Designing a minibinder for a Microbacterium transcriptional regulator

Our starting design is an 87-residue minibinder that lays two helices against a helix-turn-helix transcriptional regulator from Microbacterium, or possibly one domain of it. All structures, and all verdicts on whether binding rises, falls or holds, are computed rather than measured.

The target: MTDGTAQIADKTRGVAAEKRLSQETIAATLGISRQAVNARFTGKVPFTAPEILTLAEATDLPVSRFFPERAS

The starting design: DEEEDEEEEEELIKKIIKLMDVLLKLIKKLKKKGDKKSKKKIKIAMKLFDKLFNALLGVIQGEPKAMKKYNKARKEVKKLVKEVEND

In silico complex, binder last:
């Protein structure tokens, strides 16, 4: 189980749920469409490094919240 | 040795994330300053963040050169932090 894209997507969905952020709000934050956010949350399209940076800034959370601690 | 490799991988993941957090904090500080010097350093910090992000994905996906990528990026982050502190 080495799918980093899916693991980052899972962590990011968890942050969105915790902070009660809609996909629409995240889309506005990232400057992309809601459909593009959905593609990222489902793991179809990987989040980019700038996108993760922007989310960490917007949520005032450490980067660790968006990444697995282990490869599996 | 497989158990040692797994522990080294986990430690490397944590080290990379820690450097990415350092860069996040640095970028926040530089954005508060807002001058031309700080904007240039933000661009450098974002490039380093991207390098660490890719190194982290490499570790998760089992790439063999992840430690080398980490060490190179670590030196660059250290230099940038020092430059910001000296401003």
């Amino acid at each position: 189980m080495t799918d980093g894209t899916a693991q980052i997507a899972d962590k990011t969905r968890g942050v969105a749920a915790e902070k009660r952020l809609s996909q629409e709000t995240i889309a506005a934050t990232l400057g992309i469409s809601r459909q593009a956010v959905n593609a990222r949350f489902t793991g179809k399209v990987p989040f980019t490094a700038p996108e993760i940076l922007t989310l960490a800034e917007a949520t005032d959370l450490p980067v660790s919240r968006f990444f697995p601690e282990r490869a599996s | 040795d497989e158990e040692e490799d797994e522990e080294e991988e986990e430690e490397l993941i944590k080290k990379i994330i820690k450097l990415m957090d350092v860069l996040l904090k640095l970028i926040k500080k530089l954005k508060k300053k807002g001058d031309k010097k700080s904007k240039k350093k933000i661009k450098i910090a974002m490039k380093l963040f991207d390098k660490l992000f890719n190194a982290l994905l490499g570790v998760i996906q089992g790439e063999p050169k992840a430690m080398k990528k980490y060490n190179k990026a670590r030196k660059e982050v250290k230099k940038l932090v020092k430059e910001v502190e000296n401003d």

Mutations and "positions" always refer to the binder, while names such as F67 refer to the target unless marked otherwise. On the first helix, binder I17, M20 and L24 cover a largely nonpolar surface including A56, V63 and F67, and binder D21 hydrogen-bonds to the V63 backbone. On the second, binder F49 meets A49, L53 and V63, and binder F53 sits among I8, T48, A49, I52 and F67. Binder E10, K28 and K31 form salt bridges with R70, D60 and E57, respectively. This design is our first incumbent, the best so far, on which each trial builds until something beats it.

What happens with I to W at position 13, L to S at 24 and Q to L at 61? The modelled interaction gets weaker. Tryptophan gains a hydrogen bond to the P68 backbone but gives up R70 and A71. Serine is too small to cover A56, E57 and V63 as leucine does, a plausible source of the loss.

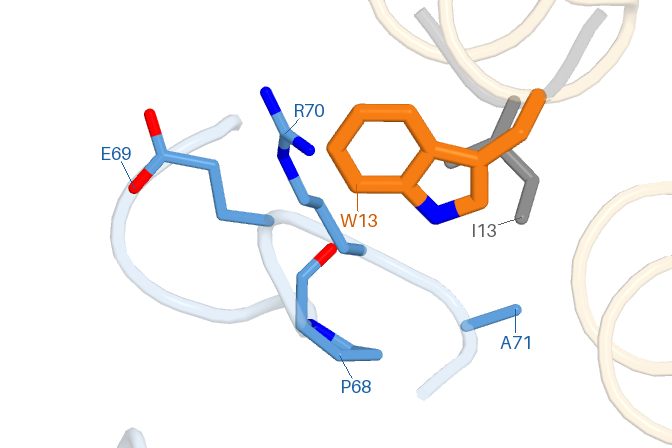
I to W at position 13 beside target P68 to A71, with the old side chain gray, the new one orange and target residues blue. The close-ups each come from a single predicted structure, whose polar contacts are dashed; the text goes by what most predictions agree on, which may be fewer bonds.

How about E to R at position 10, with F to Y at both 49 and 53? Predicted binding is sharply reduced. The salt bridge to R70 becomes a meeting of like charges, and position 49 loses V63. Tyrosine at 53 keeps its neighbours and hydrogen-bonds to the F47 backbone, but that does not rescue the combination.

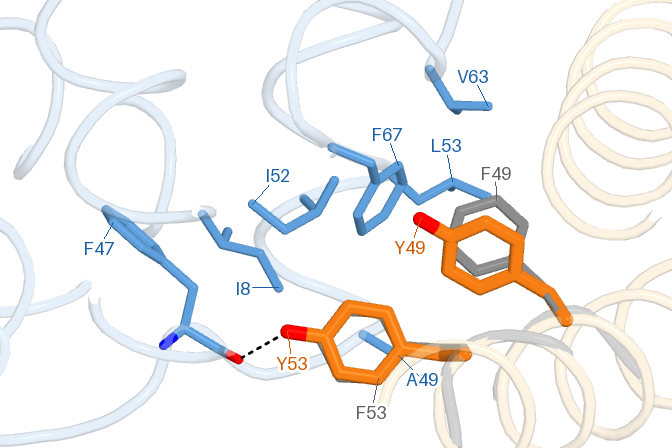
F to Y at positions 49 and 53, among target F47, A49, L53, V63 and F67.

What follows from E to D at position 6, L to K at 56 and I to L at 60? This variant is predicted to bind far worse. Lysine still lies against F67, but probably pays for bringing a charge to a nonpolar surface. Position 60 also lets go of P68, while position 6 has no lasting contact either way.

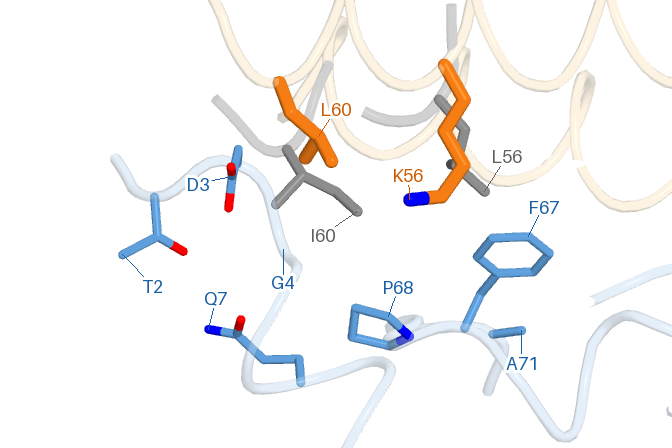
I to L at position 60 and L to K at 56, near target G4, F67 and P68.

And I to V at position 13, K to D at 28, D to K at 50 and F to L at 53? The set is predicted to be severely damaging. No reliable placement of the binder emerges, so we can only suspect the loss of the ring at 53 and the charge reversal beside D60.

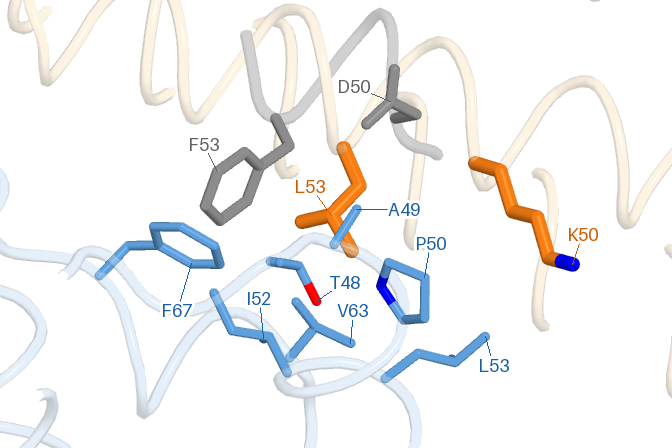
F to L at position 53 and D to K at 50, with target T48, A49, I52 and F67.

Where do E to K at position 10, F to H at 53, I to M at 60 and Q to S at 61 take us? They are predicted to destabilize the complex. Methionine reaches more of the target, but the R70 salt bridge goes, and the smaller, more polar histidine keeps only A49 and F67 of phenylalanine's neighbours.

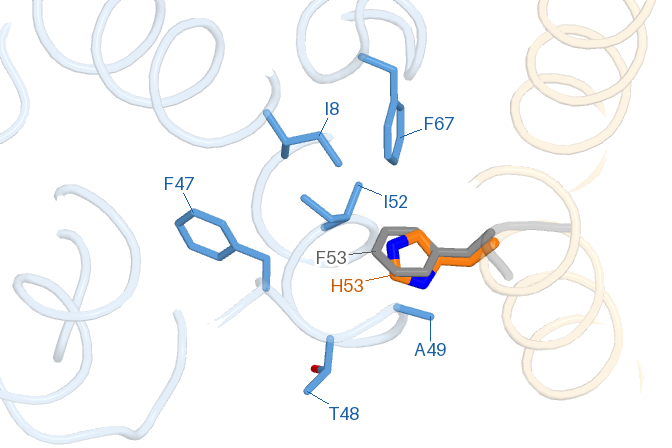
F to H at position 53, with target I8, T48, A49, I52 and F67.

What would you expect of E to Q at position 6, I to E at 13, D to W at 21 and F to Y at 53? The modelled interaction gets much weaker. Tyrosine again bonds to F47, but position 13 now only grazes R70. Tryptophan loses the bond to the V63 backbone, presumably because it has no side-chain oxygen to accept it.

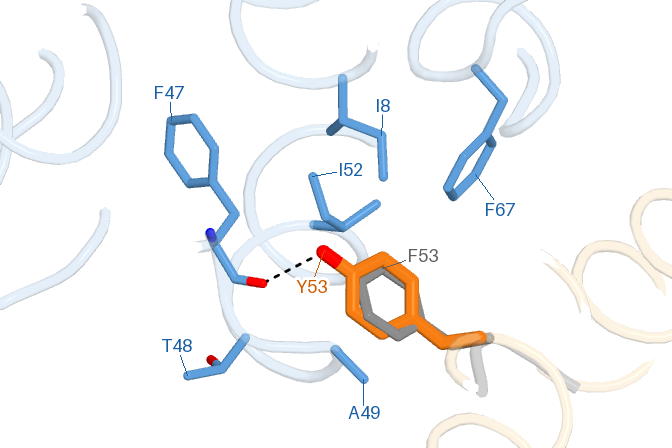
F to Y at position 53, with target I8, F47, I52 and F67.

What of I to R at position 13, M to K at 46, D to T at 50 and I to Y at 60? Predicted binding is improved, and all four mutations enter the new incumbent. Tyrosine keeps the P68 contact, adds G4 and hydrogen-bonds to the P68 backbone. Lysine newly reaches L53, threonine stays on A49, and arginine only brushes the target. The tyrosine is an attractive explanation, though this trial cannot single it out.

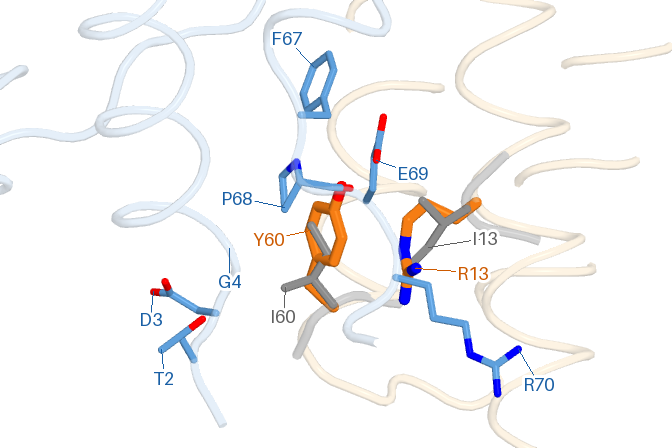
I to Y at position 60 and I to R at 13, near target G4, P68, E69 and R70.

How does this incumbent take E to D at position 7, E to Y at 10 and F to Y at 49? The variant is predicted to bind worse. Position 7 takes over an R70 salt bridge that position 6 makes in the incumbent, and position 10 settles against E69 and R70. Tyrosine at 49 bonds to the L53 backbone but again loses V63, suggesting that a hydroxyl fits poorly here.

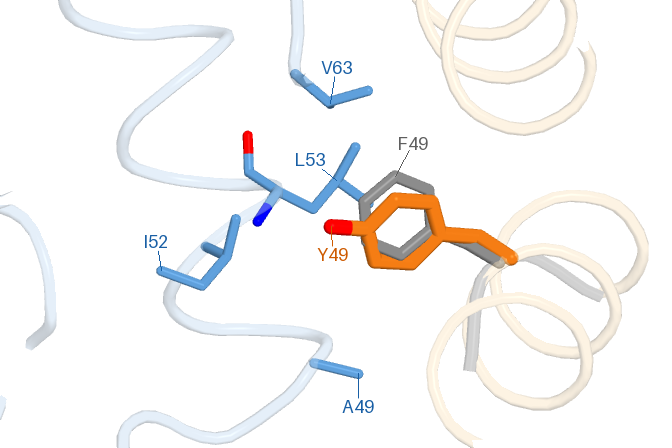
F to Y at position 49, with target A49, I52, L53 and V63.

Do E to A at position 9, I to L at 17 and L to A at 23 matter? Predicted binding is essentially unchanged, so the incumbent stays. Leucine covers S64 and F67 as isoleucine does, and the other two positions make no lasting contact. The salt bridge from position 6 disappears at no evident cost.

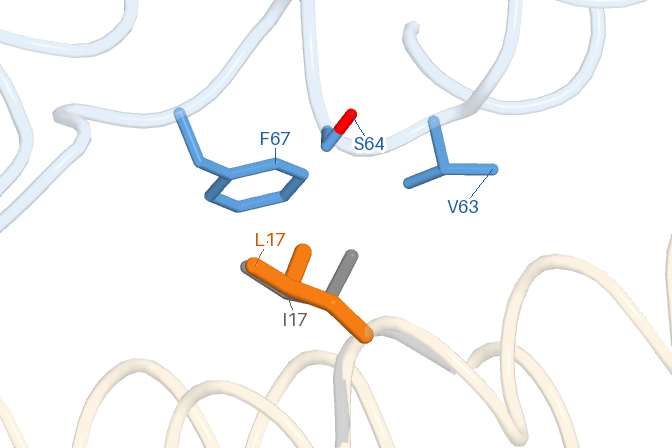
I to L at position 17, beside target V63, S64 and F67.

What comes of M to Y at position 20, D to N at 21 and F to R at 53? They are predicted to destabilize the complex greatly. There is no trustworthy structure to inspect, but arginine would put a charge into a nonpolar pocket, and tyrosine might crowd V63 and F67, where flexible methionine fits.

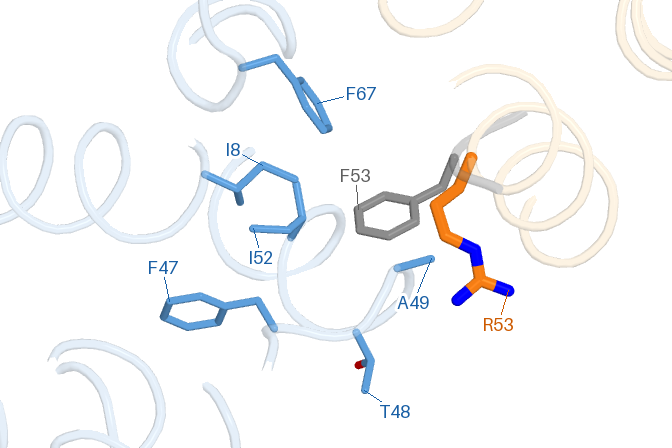
F to R at position 53, laid onto the incumbent's pose, with target I8, A49, I52 and F67.

Suppose we make E to A at position 6, E to D at 10 and D to E at 21? The modelled interaction gets stronger, and this becomes the incumbent. Glutamate at 21 preserves the P62 contact and the V63 backbone bond, while position 6 loses its salt bridge and position 17 slips off F67. The contacts do not explain this gain.

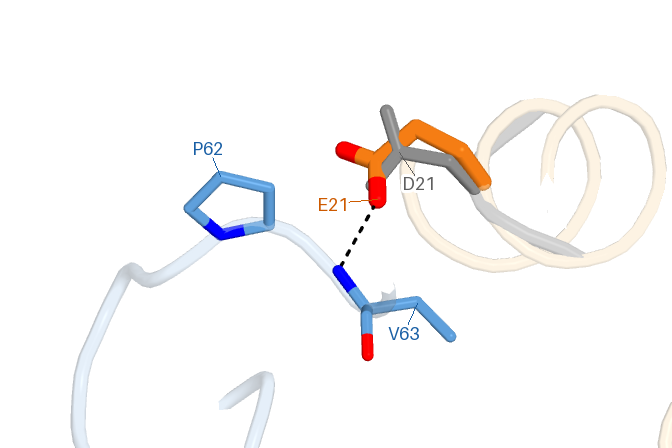
D to E at position 21, beside target P62 and V63.

How do I to L at position 17, I to V at 27 and Q to R at 61 fare? They are predicted to be tolerated, without a gain, and are not kept. Leucine recovers F67, valine loses L53, and arginine trades a backbone hydrogen bond with D3 for a salt bridge. These effects may simply cancel.

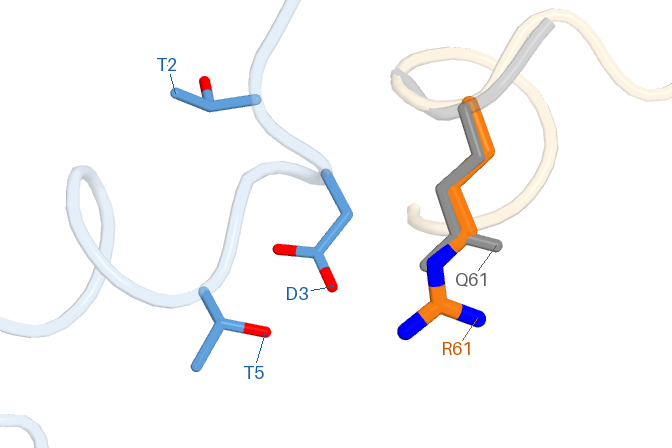
Q to R at position 61, near target T2, D3 and T5.

What about D to F at position 10, E to Y at 21 and T to E at 50? Predicted binding is reduced. Both rings find contacts, phenylalanine on E69 and R70 and tyrosine on P62 and V63. Yet the V63 backbone bond goes, as does the contact between position 49 and V63, and the added packing apparently cannot compensate.

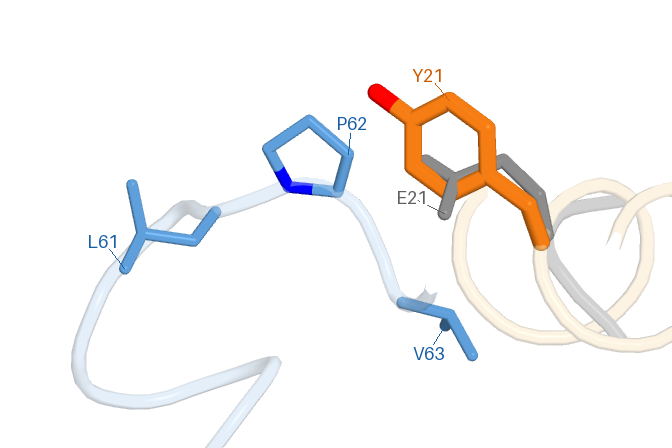
E to Y at position 21, beside target L61, P62 and V63.

Which way do E to Y at position 9, R to F at 13, F to Y at 53 and Q to H at 61 move things? The design is predicted to bind much worse. The incumbent's hydrogen bonds from position 13 to the E69 backbone and from 61 to the D3 backbone both vanish. Tyrosine at 53 bonds to F47 but leaves T48 and I52. Every variant carrying it so far fares very poorly, though it never comes alone.

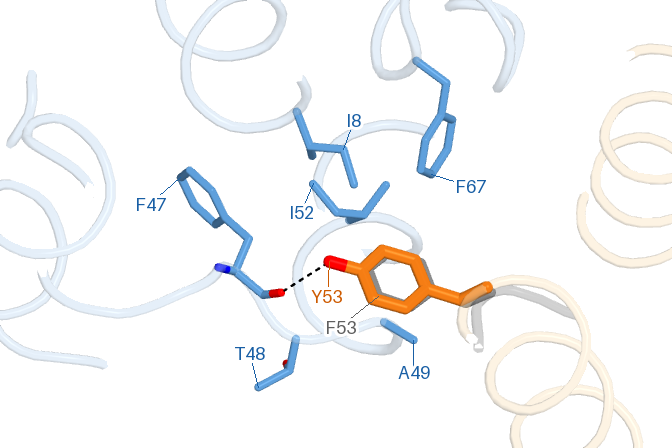
F to Y at position 53, among target I8, F47, T48, I52 and F67.

What do R to E at position 13, I to L at 17, E to D at 21 and Q to R at 61 bring? Together they are predicted to be damaging. Glutamate forms a salt bridge with R70 and aspartate holds the V63 bond, but the E69 and D3 backbone bonds go, and position 53 loses I8. Pairing charges with R70 seems insufficient repayment.

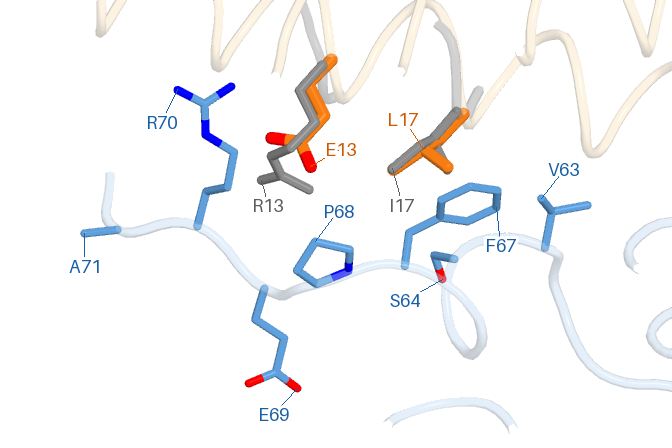
R to E at position 13 and I to L at 17, with target S64, F67, E69 and R70.

And if we make D to T at position 10, E to S at 21 and Y to F at 60? The modelled interaction weakens. Serine appears too short to bond to V63, and phenylalanine, lacking the hydroxyl, loses the P68 backbone bond along with contacts to R70 and A71. Position 61 also comes away from D3.

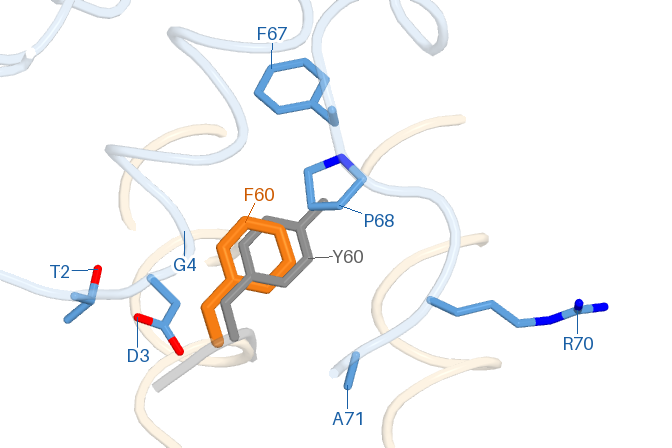
Y to F at position 60, with target G4, P68, R70 and A71.

What is the effect of D to E at position 10, E to V at 11, I to T at 16 and E to D at 21? Predicted binding stays about the same, and the incumbent remains. Positions 11 and 16 have no lasting target partner, position 10 now rests on R70, and aspartate keeps the V63 bond. Either acid seems able to serve at 21.

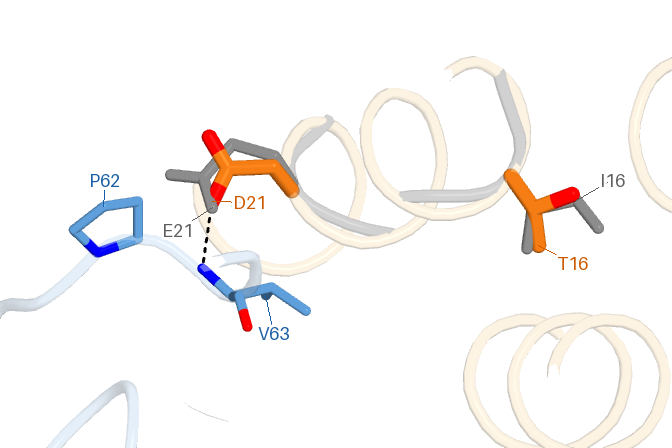
E to D at position 21 and I to T at 16, with target P62 and V63.

The best design overall is therefore that of the eleventh trial, predicted to bind better than the start and carrying binder A6, D10, R13, E21, K46, T50 and Y60.

Its sequence: DEEEDAEEEDELRKKIIKLMEVLLKLIKKLKKKGDKKSKKKIKIAKKLFTKLFNALLGVYQGEPKAMKKYNKARKEVKKLVKEVEND

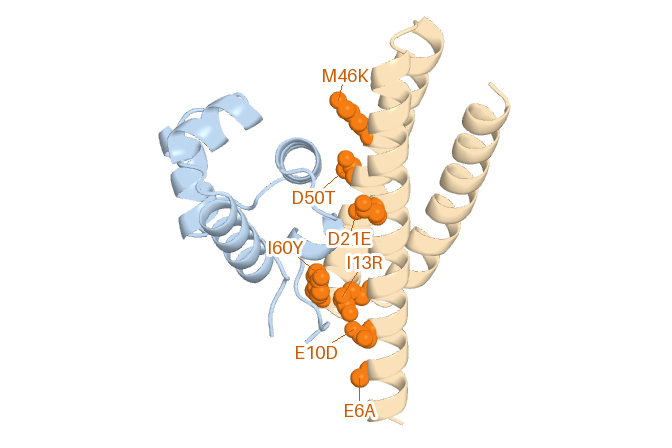
The final complex, with the target pale blue, the binder pale orange and side chains that differ from the start as orange spheres.

So what does this target want? Since mutations come in groups, the lessons are inferences. The predictions favor a nonpolar core, with phenylalanine at positions 49 and 53, methionine at 20 and leucine at 24 and 56, covering target A49, L53, V63 and F67. Around it they favor hydrogen bonds to the target's backbone: an acid at 21 for V63, tyrosine at 60 for P68 and, less certainly, arginine at 13 for E69 and glutamine at 61 for D3. Position 17 accepts isoleucine or leucine, and salt bridges to R70 appear dispensable. The predictions argue against charges or hydroxyls on the core side chains, smaller residues at 24 or 53, and trading the acid at 21 for a bulky ring.